# Designing a minibinder against a caspase-8-like protein

The target is caspase-8-like isoform X1 from Actinia tenebrosa.

Target sequence: MEGQTAMQSMKFQKLLSEIGRKIRPHDVEMFKYELRFKENIPSSLLDDIDSRERNSGLTFLKKLQKEGYLAEDNLELLKELLLAIERHDLLQELLKFEKKIKTSSDVEGAVARETEGGREKDNLDASLVL

Starting binder, 91 residues: ARRRRRRRRRREEEEEEAEEFAEEFLEELEEDDLEWLAKFLEDEGDEDDPDEQIEALFDIFSPSFSSEQLERYLYPLVMAILEKILRLKRA

None of these binders has been made or assayed, so every structure and binding effect described here is a prediction.

## 1. R10M + E28Q

With R10M + E28Q, predicted affinity is essentially unchanged from the starting binder, which serves as the reference. Both positions lie in the binder's first helix. Position 10 makes no lasting contact as arginine or methionine, and position 28 only grazes target M7 as glutamate or glutamine. Elsewhere, binder F65 loses contact with target E2. Neither substituted side chain has much hold on the target, which probably explains the indifference. The reference stays.

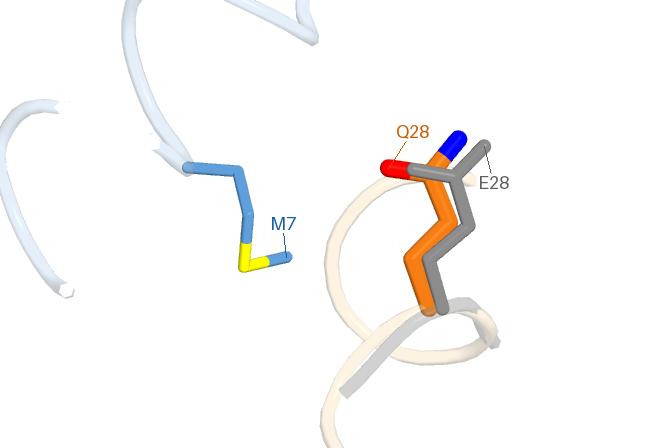
E28Q beside target M7, with the old side chain in gray, the new one in orange and target residues in blue. Each close-up shows one of several predicted models, with close polar atoms joined by dashes; the discussion ignores those that don't recur across predictions.

## 2. L37F

L37F leaves the modelled interaction about as strong as before. In the binder's second helix, leucine and phenylalanine both rest against target M10, so the larger ring finds no new partner. Binder F65 gains contact with target A6, while binder E30 loses its salt bridge to target K11 and binder S64 loses its contact and backbone hydrogen bond with target T5. Either hydrophobic side chain seems adequate beside the methionine, and L37 is kept.

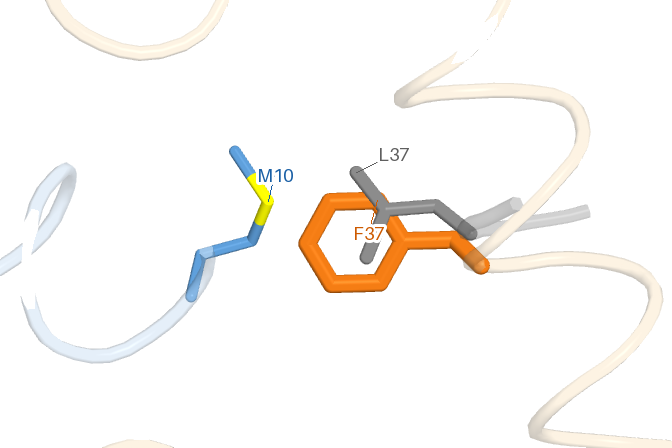
L37F next to target M10.

## 3. W36F + Y73L

Predicted affinity increases with W36F + Y73L. In the second helix, binder W36 lies across target M10, Q13, K14 and S17 and hydrogen-bonds to S17. Phenylalanine covers the same four residues without that bond. In the fourth helix, binder Y73 has no persistent partner, whereas leucine reaches target E2.

The surrounding contacts shift too. Binder F25 gains target M10, and binder F65 gains target T5 and A6, while binder F61 loses target M10 and binder S64 lets go of target T5. A closer nonpolar fit along the target helix may outweigh the lost hydrogen bonds, but the benefit cannot be assigned to either substitution alone. Both are carried forward in the new reference.

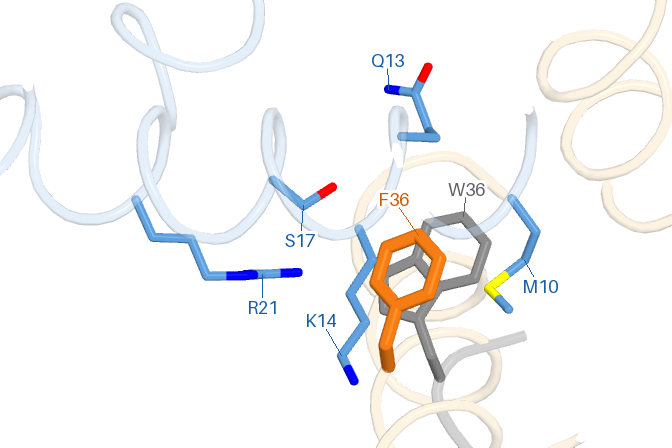
W36F among target M10, Q13, K14, S17 and R21.

## 4. F36Y

The modelled interaction gets weaker with F36Y. Tyrosine keeps all four of phenylalanine's target partners and adds a hydrogen bond to the backbone of target Q13. A close approach between two positive charges, binder K39 and target R21, also disappears. Both changes look helpful, so the contacts do not explain the decline. One possibility is that removing water from the hydroxyl costs more than its new bond repays. The reference keeps F36.

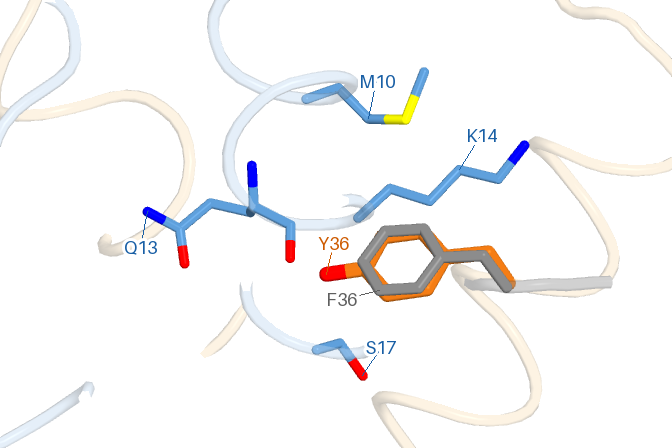
F36Y with target M10, Q13, K14 and S17.

## 5. F21P + F36Y

F21P + F36Y causes a large decrease in predicted affinity. In the reference, F21 in the binder's first helix covers target E2, G3 and A6, and F36 covers the stretch from target M10 to S17. The variant cannot be placed reliably on the target, so its new contacts are unknown.

F36Y alone does less harm, which points to the proline as an added burden. Proline removes the aromatic surface and lacks the backbone NH needed for regular helical hydrogen bonding. Neither substitution is retained.

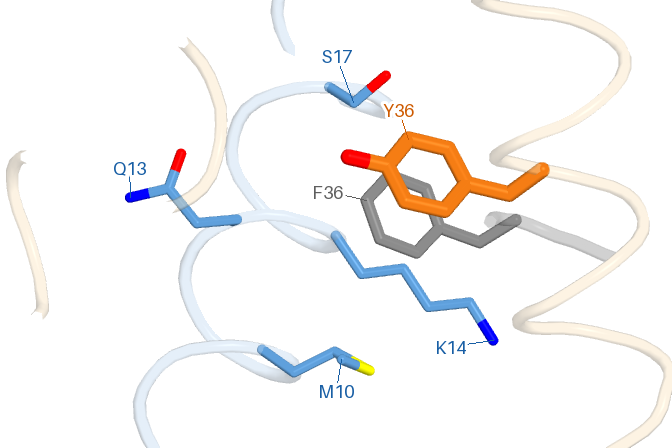
F36Y shown with target M10, Q13, K14 and S17.

## 6. R10K

Predicted affinity hardly moves with R10K. The substitution preserves the positive charge in the binder's arginine-rich first helix, and neither side chain holds a consistent contact with the target. The shape of the charged group seems unimportant here, and the reference is unchanged.

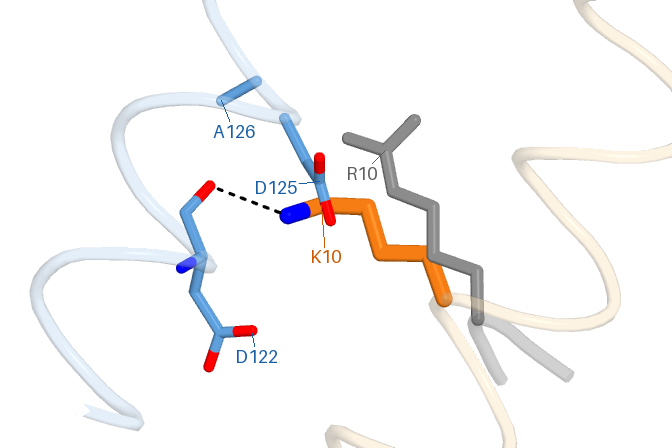
R10K near target D122, D125 and A126, with the old binder superimposed on the new pose.

## 7. R10L

For R10L, the modelled interaction is neither appreciably stronger nor weaker. Leucine removes the charge but, like arginine, finds no stable partner. Methionine, lysine and leucine have now all been tolerated at binder position 10, which suggests that it lies outside the working interface. R10 remains.

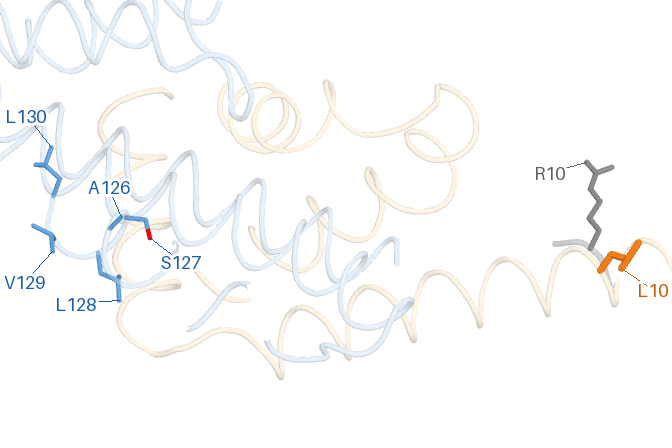
R10L near target residues A126 to L130.

## 8. F21L + E44D

Predicted affinity decreases with F21L + E44D. Binder F21 touches target E2, G3 and A6, but leucine reaches only E2. In the second helix, binder E44 both lies against target K62 and forms a salt bridge with it. The shorter aspartate keeps the bridge and loses the packing.

Both substitutions shrink the contact surface, and either could be responsible. A broad ring plausibly suits position 21 because the target's small glycine and alanine leave room for it to lie close to the helix. The variant is set aside.

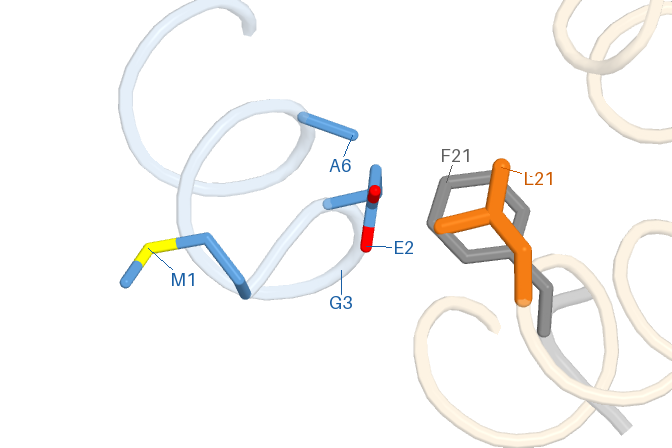
F21L facing target M1, E2, G3 and A6.

## 9. E24Q + L29F + F36A

The modelled interaction gets much weaker with E24Q + L29F + F36A, and no dependable bound arrangement emerges. In the reference, binder E24 in the first helix has no regular partner, loop residue L29 brushes target M7 and M10, and F36 spans four target residues.

Cutting that ring back to a methyl group is a likely source of damage, since alanine could cover little of the same surface. The bulkier residue at position 29 may also contribute, and this variant cannot separate the effects. The reference stands.

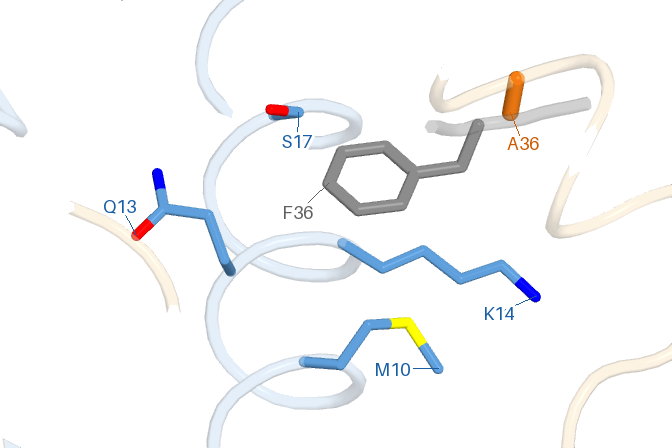
F36A with target M10, Q13, K14 and S17, the variant overlaid on the earlier design's pose.

## 10. E17K + D33Q

E17K + D33Q sharply decreases predicted affinity and leaves the binder's position uncertain. Binder E17, in the first helix, has no sustained target contact. Binder D33, in the second, touches target M10 and forms salt bridges with both K11 and K14.

Neutral glutamine cannot replace that charge pairing, making it the more obvious suspect. However, E17K also makes the binder less negative opposite a lysine-rich target surface, so it cannot be cleared. Both substitutions are dropped.

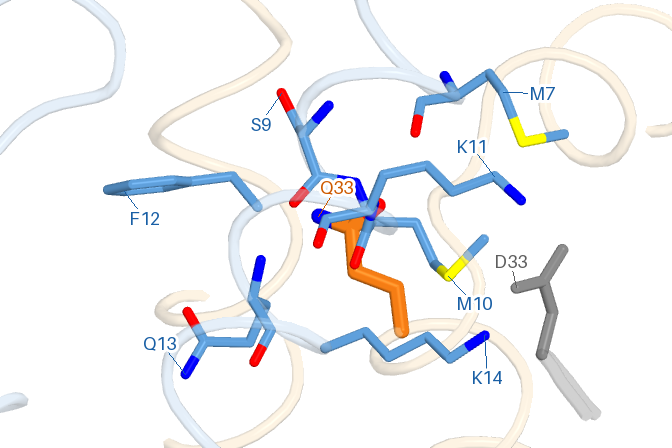
D33Q near target M10, K11 and K14, the variant overlaid on the earlier design's pose.

## 11. E44F

With E44F, the modelled interaction gets stronger. Glutamate at this second-helix position contacts only target K62. Phenylalanine gives up the salt bridge but lies against both K62 and target L58. Meanwhile, binder D59 forms its own salt bridge to K62, binder F61 regains target M10, and binder S64 recovers its hydrogen bond to the backbone of target T5. Binder F65 loses contact with T5.

As the only substitution, E44F earns the credit. The likely reason is that leucine and the hydrocarbon stem of lysine form a nonpolar patch that a ring covers well, so a target lysine does not always call for an acidic partner. This variant becomes the reference.

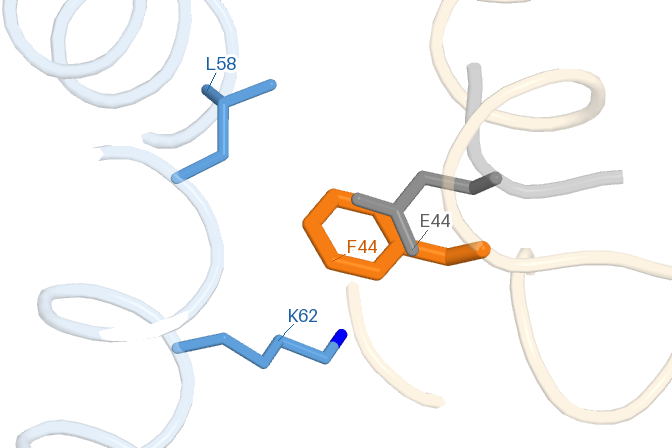
E44F beside target L58 and K62.

## 12. L37Q + K39F + I60A

A large decrease in predicted affinity follows L37Q + K39F + I60A, with no trustworthy placement on the target. In the reference, binder L37 touches target M10, and I60 in the third helix touches target M10 and Q13. Binder K39, in the second helix, sits against the like-charged target R21.

Removing that repulsion could help in principle, but making position 37 polar and position 60 small probably strips away much of the nonpolar enclosure around M10. The individual effects remain unresolved, and none of the three is kept.

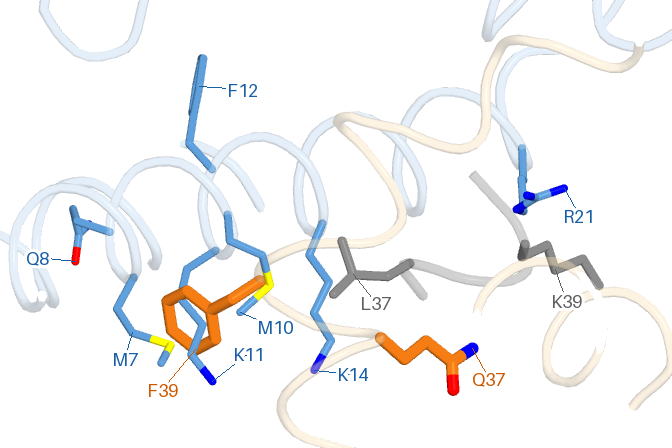
K39F and L37Q with target M10, K14, R21 and nearby residues, the variant overlaid on the earlier design's pose.

## 13. E30M + D33K + F36M

The modelled interaction becomes far weaker with E30M + D33K + F36M, and the binding geometry is unresolved. In the reference, binder loop residue E30 pairs with target K11, while D33 pairs with target K11 and K14. This variant removes both acids and puts a positive charge where it would face those lysines. It also trades the flat F36 ring for a flexible chain. Electrostatic mismatch and poorer packing are both plausible causes, and the reference is retained.

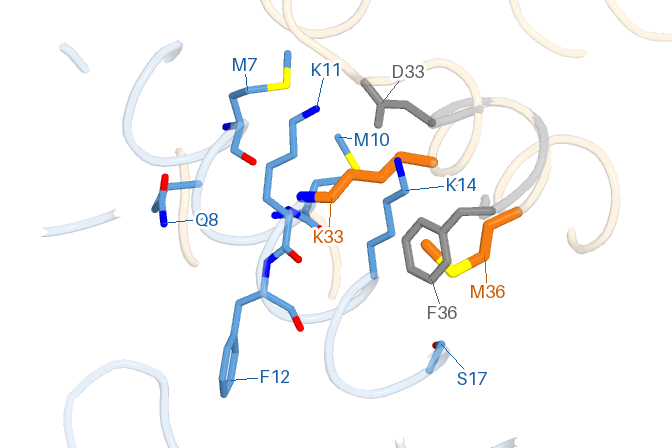
F36M and D33K near target M10, K11, K14 and S17, the variant overlaid on the earlier design's pose.

## 14. D33Y + D43N + F61W

Predicted affinity decreases steeply with D33Y + D43N + F61W, and the model gives no credible docking arrangement. Binder D33 again loses the charge that pairs with target K11 and K14. Binder D43, in the second helix, has a salt bridge to target R21 and a hydrogen bond to target N55, and asparagine could preserve only the hydrogen bonding. In the third helix, tryptophan may crowd the space where binder F61 meets target A6 and M10.

All three variants that replace D33 fare badly, which suggests that it matters, although each also carries other substitutions. The reference does not change.

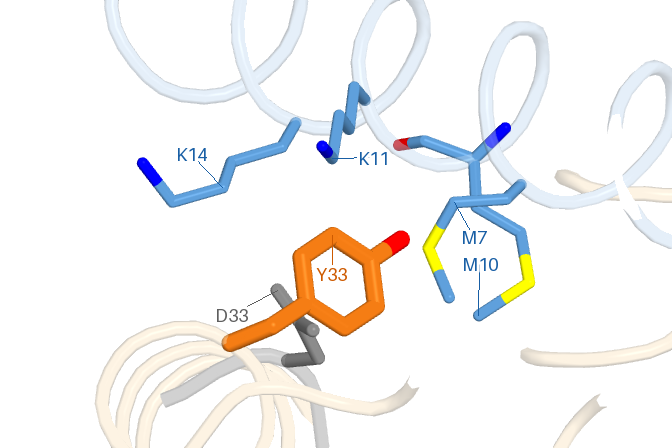
D33Y with target M7, M10, K11 and K14.

## 15. F40Y + F44W + M79N

Predicted affinity increases with F40Y + F44W + M79N. In the second helix, binder F40 only skims target Q13, S17 and K62, whereas tyrosine hydrogen-bonds to K62. Tryptophan at position 44 keeps the contacts with target L58 and K62 using a larger ring. Position 79, in the fourth helix, has no lasting target contact before or after.

The gain comes despite the loss of binder D59's salt bridge to target K62 and binder S64's contacts with target T5. The two aromatics may engage K62 in complementary ways, one along its stem and one at its charged tip, though no substitution here is tested alone. All three enter the reference.

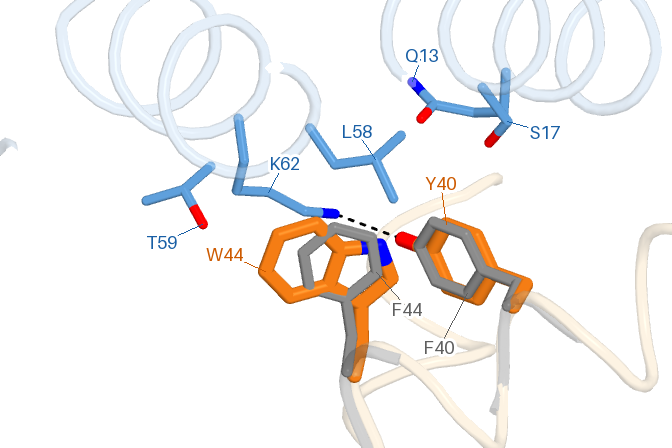
F44W and F40Y with target Q13, S17, L58, T59 and K62.

## 16. A1S + I54K

A1S + I54K has no clear effect on the modelled interaction. Position 1 is the binder's N-terminus, and position 54 lies in its third helix. Neither engages the target consistently with the old or new side chain, so the added hydroxyl and charge apparently have nothing to act on. The reference keeps A1 and I54.

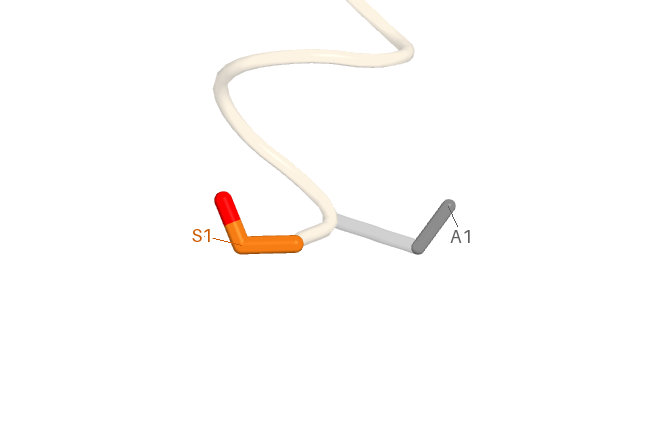
A1S, with the old binder superimposed on the new pose and no target residue near enough to draw.

## 17. L29W

L29W makes the modelled interaction much weaker. Leucine in the loop between the binder's first two helices rests on target M7, and tryptophan reaches both M7 and M10. Binder S64 also gains contacts with target T5 and A6, including a hydrogen bond to the T5 backbone. However, binder F25 loses target M10, and binder L73 loses target E2.

The bulky ring may displace F25 and disturb the fit, but these exchanges do not readily explain so large a decline. L29 is kept.

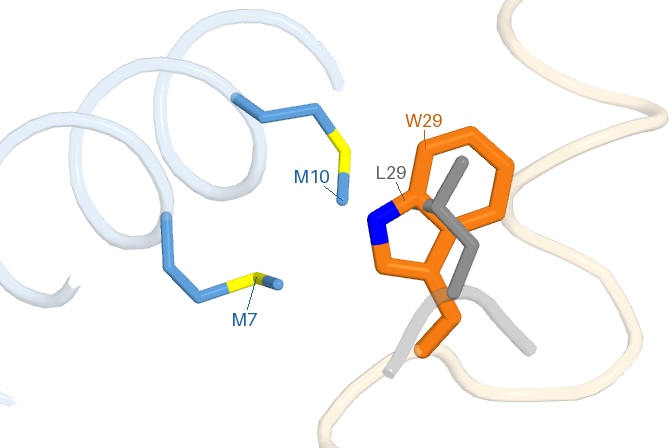
L29W next to target M7 and M10.

## The resulting design

The best design overall is variant 15, which differs from the start by W36F + F40Y + E44W + Y73L + M79N. Its predicted affinity is far higher than the starting binder's, and its interface is modelled with confidence.

Final sequence: ARRRRRRRRRREEEEEEAEEFAEEFLEELEEDDLEFLAKYLEDWGDEDDPDEQIEALFDIFSPSFSSEQLERLLYPLVNAILEKILRLKRA

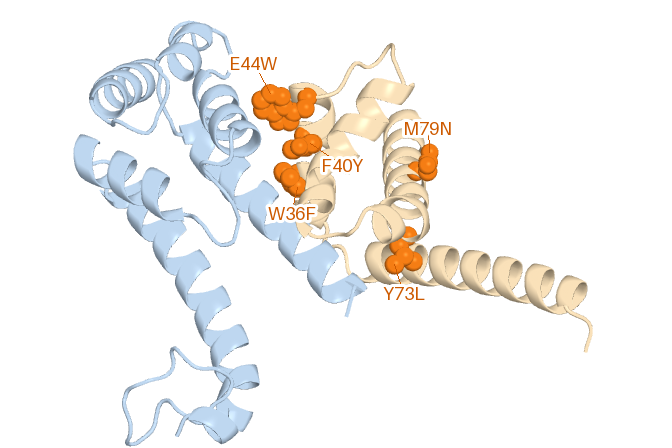
The whole final complex, with the target in pale blue, the binder in pale orange and side chains that differ from the start as orange spheres.

## What this target wants from a binder

The predictions favor a nonpolar face along the target helix from E2 to S17. Binder F21, F65 and L73 cover its beginning, while F25, L29, F36, I60 and F61 follow it through A6, M7, M10 and Q13, and binder S64 hydrogen-bonds to target S9. Phenylalanine is preferred over tyrosine at binder position 36, and leucine over tryptophan at 29. Position 37 accepts leucine or phenylalanine.

The models also favor acids opposite the target's nearby positive charges: binder D33 for K11 and K14, D32 for K14, and D43 for R21. The patch at target L58 and K62 is better served by an aromatic at binder position 44, accompanied in the best design by a hydrogen bond from Y40.

The changes to avoid, as far as the predictions show, are a hydroxyl on the ring at binder position 36 and a bulky tryptophan at 29. Proline at 21, smaller side chains at 21, 36 or 60, a polar residue at 37 and loss of the charge at 33 also look risky, though that evidence comes from combined substitutions. The substitutions tried at binder positions 1, 10, 28 and 54 offer no predicted gain.